Point mutations in a minibinder against an archaeal RelE/StbE family toxin

The target was an archaeal mRNA interferase toxin of the RelE/StbE family, from a type II toxin-antitoxin system.

Target sequence: MKQNKPPLEPYFFEIKSDLEKKLIKLKKRDPLLFTRVKKKISEIIVNPTHYKPLKHGLKSIRRVHLDPYVLTFILHEDEQLVEFLDFDHHDKIYL

Starting minibinder sequence: MEFTLTKDPEESLEKVMEVIEEAAKKHNPEEPETIKFKLKDPKRFLENLKKYIRKRGISFFNEDGEPVIIRFYVDKDYLKVELS

Predicted structure:
């Protein structure tokens, strides 16, 4: 007899201070895009492992597209924490 | 909204977290919100607050389950907390 799976909870998240500044400005200039970013954050923190990291050996930075923009984050699995790093046009997020 | 914190640093931390958590629960994403805490040495307090939040894995959500983005900054004798 299998037991019920434990309920899944969202990961905790942090926003790097440079990204915080960008998002506050974005809310004023383009509130619809800001809403899309918040919705994407909500989706990411529920299942952050869904998004593959960039190349091995690079901090495990993960990218999510909100064309023409990209949102980047690091997953800290030992802390159940998603650290959001940057949001910018894909041409400006170079790796 | 403004609070003056003159008590022990640990009691001030508990009060700040209580206020922020309550404000985040009720936060309307269409309305910007700033909370001000007047306290001695807000720069040092903010450093400790950020460490506490990171160590305990604390995130803020409103009652609809939407993430609330919190920005902390210091302005003279104030710790200001901006909710978005």
């Amino acid at each position: 007899m299998k037991q019920n799976k434990p309920p899944l909870e969202p990961y905790f998240f942090e926003i790097k201070s440079d990204l915080e500044k960008k998002l506050i400005k974005l809310k004023k200039r383009d509130p619809l895009l800001f809403t899309r970013v918040k919705k994407k954050i909500s989706e990411i923190i529920v299942n952050p492992t869904h998004y593959k990291p960039l190349k091995h050996g690079l901090k495990s930075i993960r990218r999510v597209h909100l064309d023409p923009y990209v949102l980047t984050f690091i997953l800290h699995e030992d802390e159940q924490l998603v650290e959001f790093l940057d949001f910018d046009h894909h041409d400006k997020i170079y790796l | 909204m403004e609070f003056t914190l003159t008590k022990d640093p640990e009691e001030s931390l508990e009060k700040v977290m209580e206020v922020i958590e309550e404000a985040a629960k009720k936060h309307n994403p269409e309305e910007p919100e700033t909370i001000k805490f007047k306290l001695k040495d807000p720069k040092r307090f903010l450093e400790n607050l950020k460490k506490y939040i990171r160590k305990r894995g604390i995130s803020f959500f409103n009652e609809d389950g939407e993430p609330v983005i919190i920005r902390f900054y210091v302005d003279k004798d104030y710790l200001k907390v901006e909710l978005s």

All structures and changes in binding described here were predicted by computation, and none was measured.

1. The binder mutation S84Q left predicted affinity about the same. S84, which ends strand 4 and the binder chain, had made a backbone hydrogen bond to target K38. Glutamine kept it, lay against target I24 and K27 and hydrogen-bonded to K27, while binder E82 lost its packing against I24. These changes may have offset each other, and the starting design remained the incumbent, the best design so far.

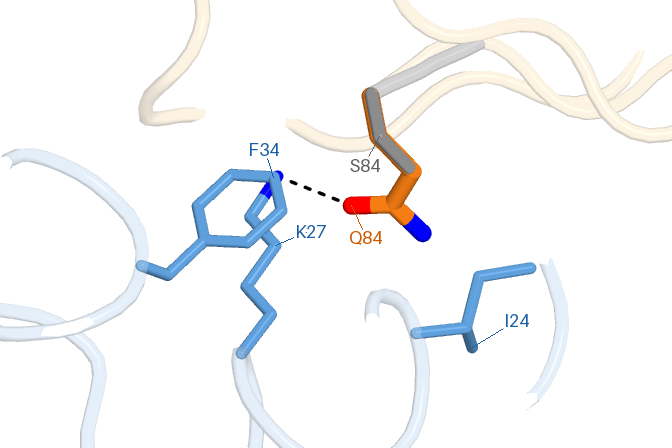
S84Q near target I24, K27 and F34, with the old side chain in gray, the new one in orange and target residues in blue. These views use one predicted model apiece and draw its polar contacts as dashes; the text follows the consensus of the predictions, so the two can differ.

2. The S59Q candidate ranked worse than the incumbent and was set aside. The loop serine had rested against target F12 and F13 and hydrogen-bonded to the F13 backbone. A longer side chain may fit less well so near the target's main chain, but the candidate could not be placed reliably enough to show this.

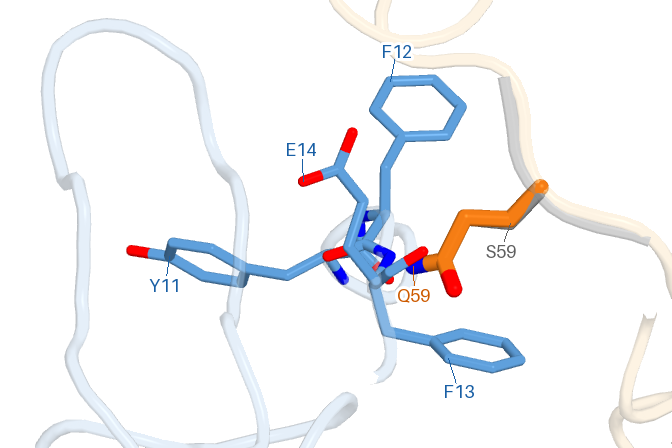
S59Q, overlaid on the earlier design's pose, with target Y11, F12, F13 and E14.

3. P67I raised predicted affinity. In this binder loop, proline had contacted target F13 and I41 and made a backbone hydrogen bond to target K38. Isoleucine preserved these interactions and also packed against K38, although binder E82 drew back from target I24. The larger, branched side chain probably filled this mostly nonpolar patch more completely. The candidate became the incumbent.

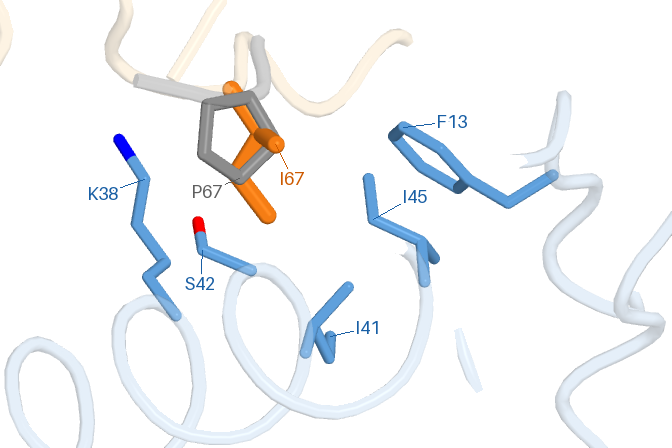
P67I among target F13, K38, I41, S42 and I45.

4. The predicted effect of E82K was strongly negative, and it was not kept. E82, on binder strand 4, had only grazed target I24, and the lysine candidate had no dependable pose. So slight a contact does not explain the loss, though the charge reversal may have been unfavorable near the target's lysine-rich helix.

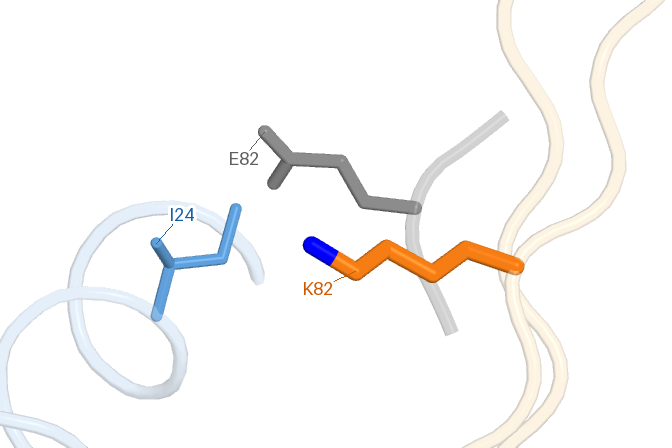
E82K beside target I24.

5. With I67D, predicted affinity fell sharply, so isoleucine stayed. It had been seated against target F13, K38 and I41, whereas the aspartate candidate could not be positioned with confidence. Burying a carboxylate against nonpolar side chains probably cost more than any attraction to K38 could repay.

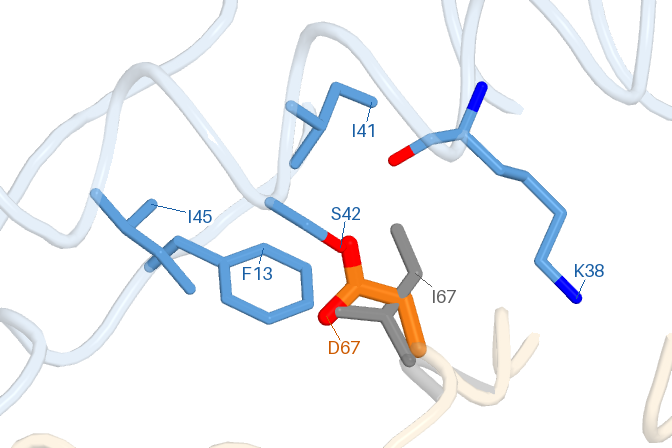
I67D, overlaid on the earlier design's pose, with target F13, K38, I41, S42 and I45.

6. I69Y ranked far worse than the incumbent and was discarded. From binder strand 3, I69 had nestled against target I15, F34 and K38. No reliable arrangement emerged for tyrosine, whose ring and hydroxyl may have been too bulky or too polar for that space.

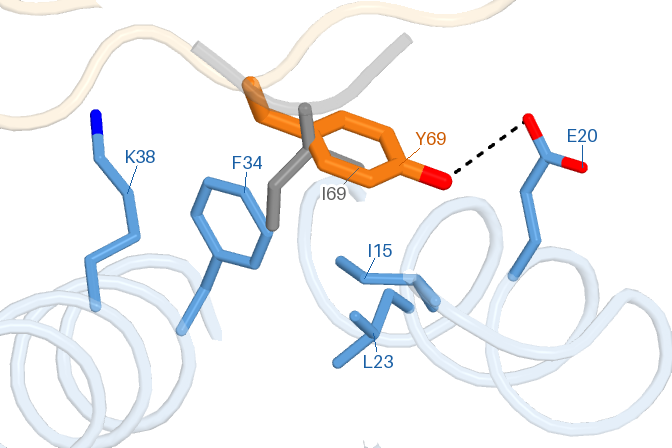
I69Y with target I15, E20, L23, F34 and K38.

7. R54K was expected to hurt binding, and arginine was retained. On binder helix 2, R54 had lain against target E14 and L81 and formed a salt bridge with E14. Lysine scarcely reached E14, and binder S59 lost its hydrogen bond to the target F13 backbone. Since the charge was unchanged, arginine's reach and broad guanidinium group probably mattered.

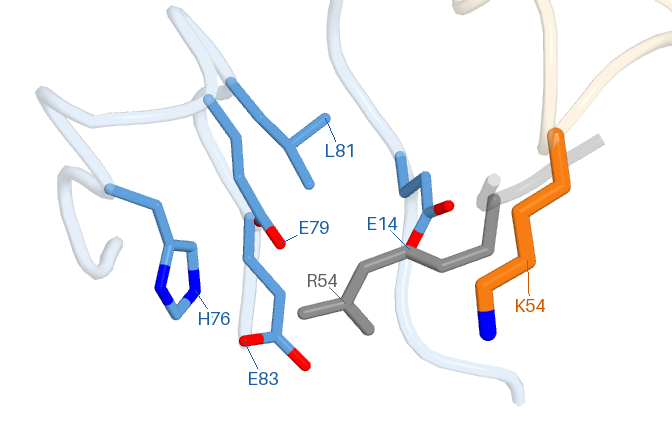
R54K with target E14, H76, E79, L81 and E83.

8. Predicted affinity rose with F72K. The phenylalanine on binder strand 3 had only brushed target E20, whereas lysine formed a salt bridge with it. Neighboring binder R71 also settled against target E20 and K21, despite sharing a positive charge with K21. Giving E20 a charged partner plausibly explained the gain, and F72K joined P67I in the incumbent.

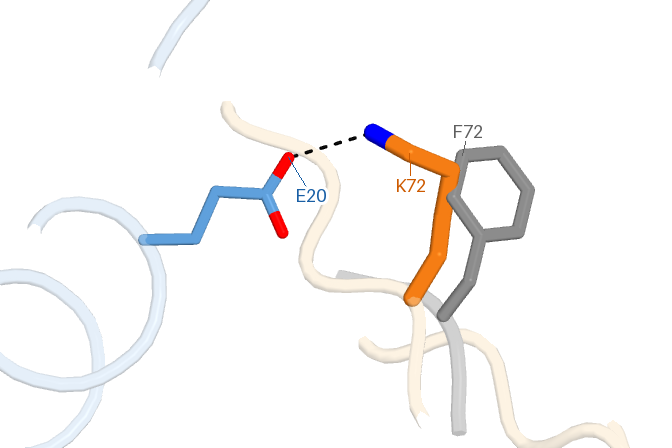
F72K beside target E20.

9. S84D had a negative predicted effect and was dropped. In the incumbent, the terminal serine rested against target F34. Aspartate instead contacted target I24 and K27, with a salt bridge to K27 and a backbone hydrogen bond to target K38. However, packing was lost between binder R54 and target E14 and between binder R71 and target K21, which may have outweighed the local gains.

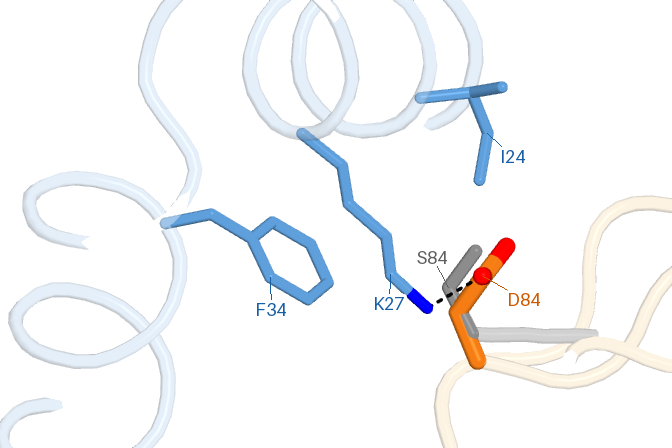
S84D with target I24, K27 and F34.

10. The P32I candidate ranked far better. Proline in this binder loop had made no lasting contact with the target. Isoleucine packed against target K27 and K28, and adjacent binder E31 gained a backbone hydrogen bond to K27. The hydrocarbon stems of lysines offer a surface for nonpolar packing, and removing proline may also have freed the loop to approach them. P32I was carried forward with P67I and F72K.

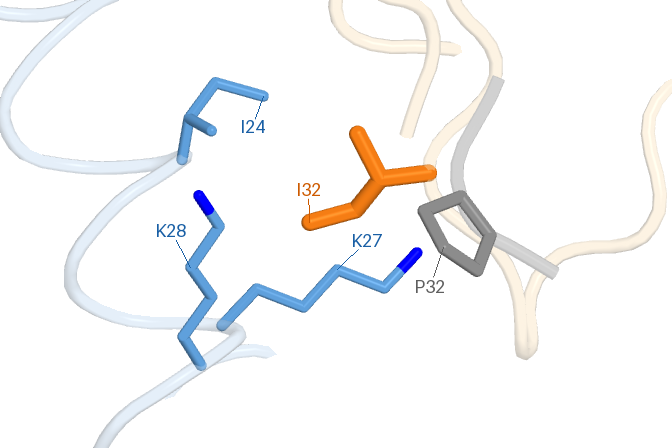
P32I with target I24, K27 and K28.

11. K72R lowered predicted affinity, leaving the incumbent in place. Binder K72 had made both a salt bridge and a backbone hydrogen bond with target E20, and arginine kept only the salt bridge. Lysine's geometry apparently suited this site better, the reverse of the preference at binder position 54.

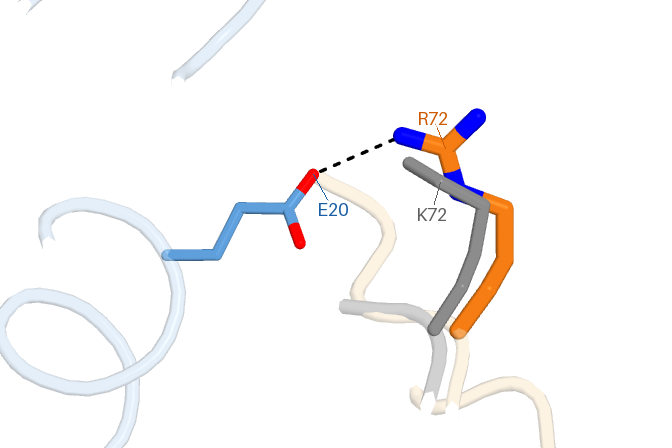
K72R beside target E20.

12. The predicted effect of I32L was roughly neutral, and isoleucine was kept. Leucine leaned against target I24 in place of K27 and K28. The binder loop thus seemed able to use either aliphatic side chain, on neighboring parts of the same target helix.

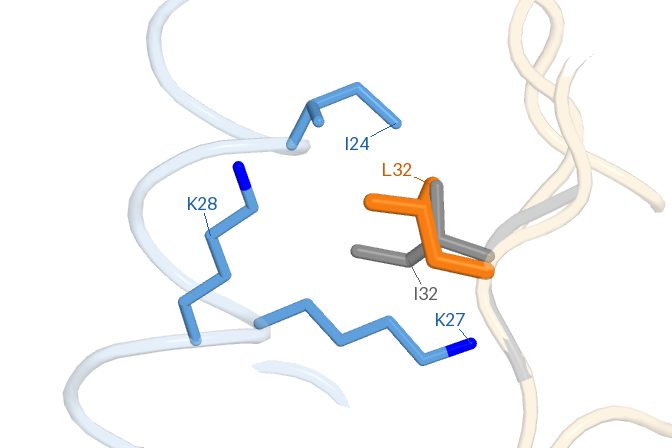
I32L with target I24, K27 and K28.

13. I70A was expected to hurt binding severely and was rejected. I70, on binder strand 3, had only marginal contact with target E20. Alanine had no persistent target contact, and the binder adopted a different pose. The direct contacts do not account for so large a loss, but isoleucine may have supported the binder's own fold and thereby positioned its neighbors.

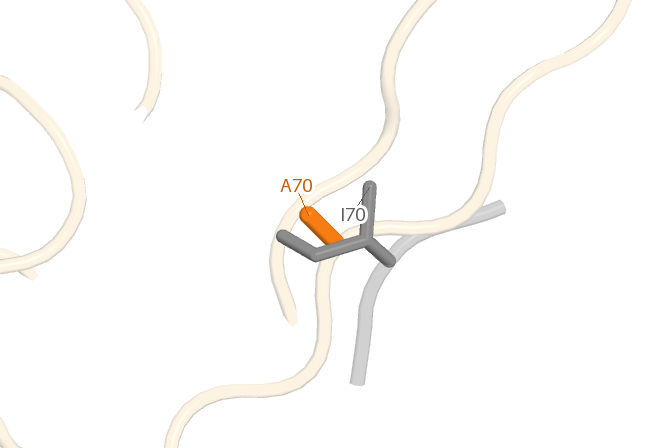
I70A, with the old binder overlaid on the new pose and no target residue close enough to draw.

14. Predicted affinity fell steeply with S59I, which was not adopted. The incumbent's serine touched target F13 and hydrogen-bonded to its backbone, while the candidate's placement was uncertain. Isoleucine has no side-chain group for such a bond, and its branching may have crowded the target strand.

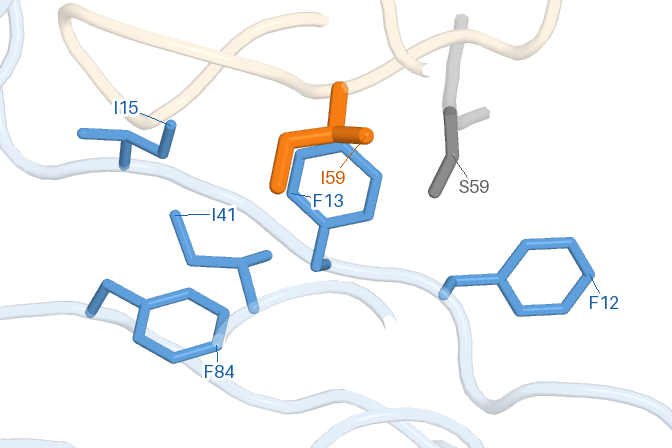
S59I, overlaid on the earlier design's pose, with target F12, F13, I15, I41 and F84.

15. S84D, now made in the incumbent carrying P32I, again ranked worse and was left out. Serine had only skimmed the target. Aspartate contacted target K27 and F34, forming a salt bridge to K27 and a backbone hydrogen bond to target K38, and binder I67 reached target S42. Binder R71 moved away from the like charge of target K21, but binder I32 lost its packing against target K28, and binder K50 its hydrogen bond to target S17. In both backgrounds, the new salt bridge seemed to come at the expense of contacts elsewhere.

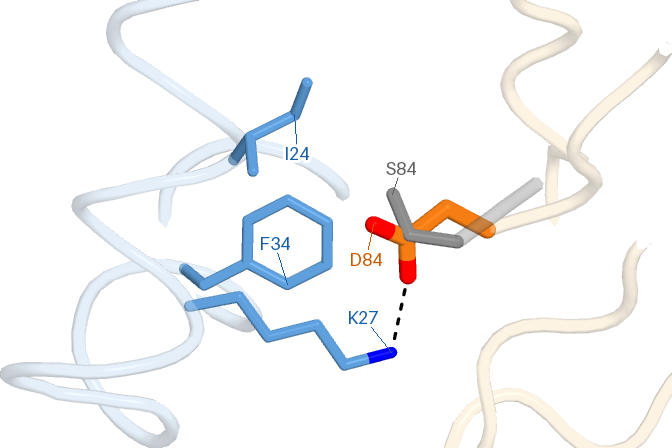
S84D near target I24, K27 and F34.

16. D75E ranked about level with the incumbent and did not replace it. Neither acid made a sustained target contact from this position on binder strand 3, so lengthening the side chain while keeping its charge presumably left the interface undisturbed.

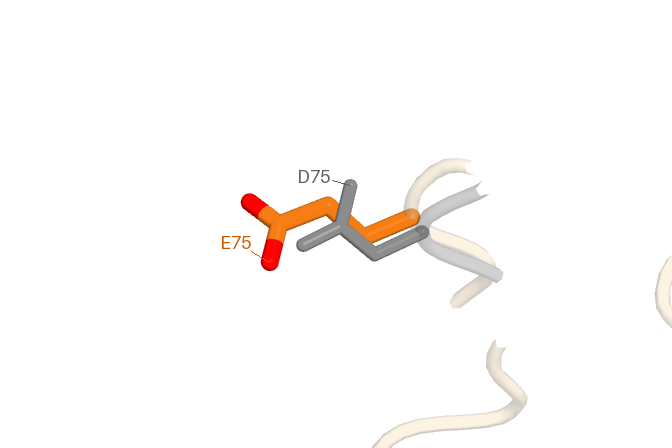
D75E, with no target residue near enough to be shown.

17. Made in the current incumbent, S59Q again had a negative predicted effect, and serine stayed. This time the candidate could be placed: glutamine kept both the packing against target F13 and the hydrogen bond to its backbone, and added contact with target F12. These contacts do not explain the decline, although ordering a longer, more flexible side chain may have carried a cost.

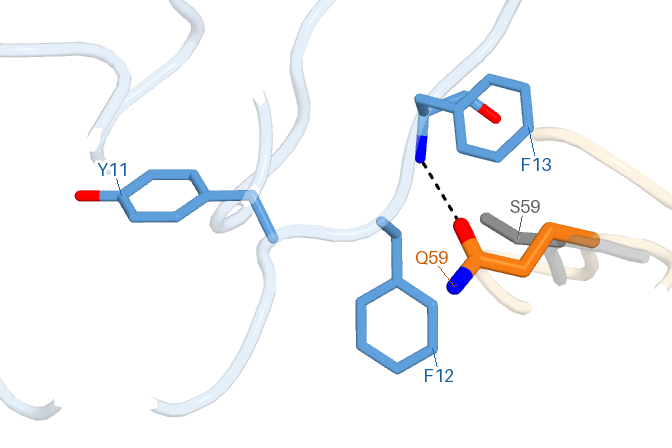
S59Q with target Y11, F12 and F13.

18. S59N made little difference to predicted affinity, so the incumbent stood. Asparagine kept serine's interactions with target F13, added a hydrogen bond to the target Y11 backbone and packed against target F12, as did binder I53 and R54. In exchange, binder K50 lost its hydrogen bond to target S17, and binder R54 and R71 lost their packing against target L81 and K21, respectively. Alongside the glutamine and isoleucine results, this suggested a preference for short polar side chains.

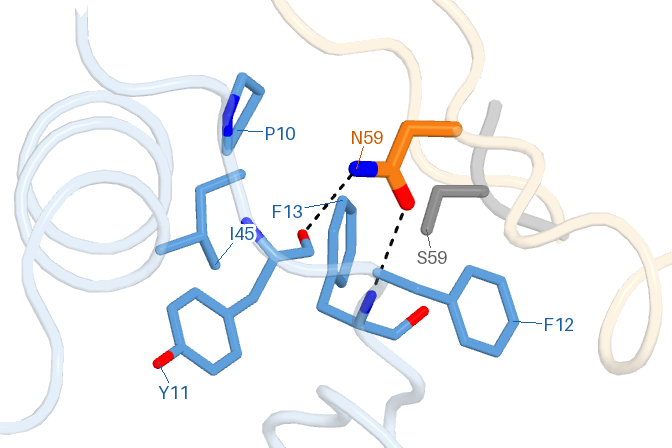
S59N with target P10, Y11, F12, F13 and I45.

19. F61E was expected neither to help nor to hurt appreciably, and it was not carried forward. The binder's loop phenylalanine had rested against target I45, while glutamate found no stable partner on the target. That packing apparently contributed little, in contrast to position 67, where an acidic replacement had ranked far worse.

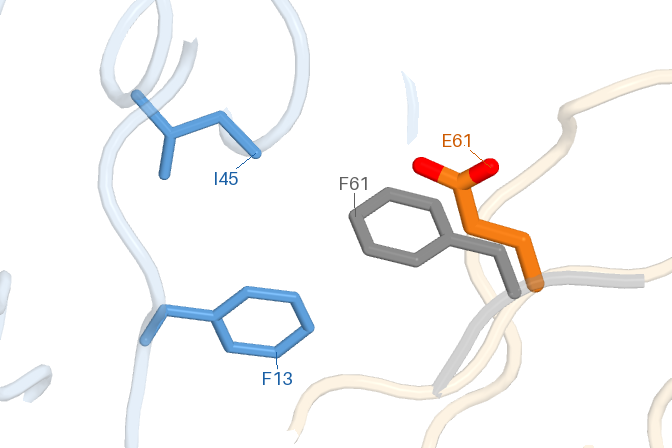
F61E with target F13 and I45.

The best design overall combined P32I, P67I and F72K. It ranked far better than the starting design, and its interface was predicted with confidence.

Final minibinder sequence: MEFTLTKDPEESLEKVMEVIEEAAKKHNPEEIETIKFKLKDPKRFLENLKKYIRKRGISFFNEDGEIVIIRKYVDKDYLKVELS

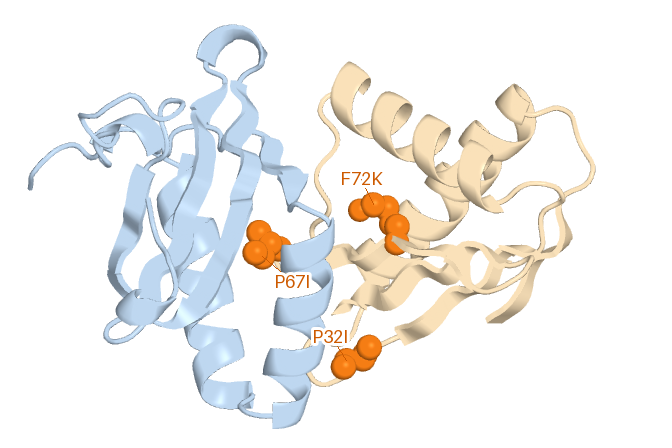
The whole final complex, with the target in pale blue, the binder in pale orange and side chains that differ from the start as orange spheres.

For this target, the predictions favored aliphatic side chains at the main packing sites. Isoleucines at binder positions 67 and 69 covered the patch formed by target F13, I15, F34, K38 and I41. At binder position 32, isoleucine or leucine suited the target helix bearing I24, K27 and K28. The polar sites called for particular shapes: arginine at binder position 54 for target E14, E79 and L81, lysine at 72 for target E20, and serine or asparagine at 59 for the backbone of target F13. Binder P29, E31, K50 and R71 also contacted the target in the final model, but were not tested by mutation.

The predictions disfavored aspartate at binder position 67, tyrosine at 69, glutamine or isoleucine at 59, and exchanges between arginine and lysine at 54 and 72. Aspartate at 84 was disfavored despite its salt bridge, whereas glutamine there and glutamate at 61 or 75 were tolerated. The predictions also favored keeping binder I70 and E82, which hardly touched the target, yet where truncation and charge reversal, respectively, caused large losses in predicted affinity.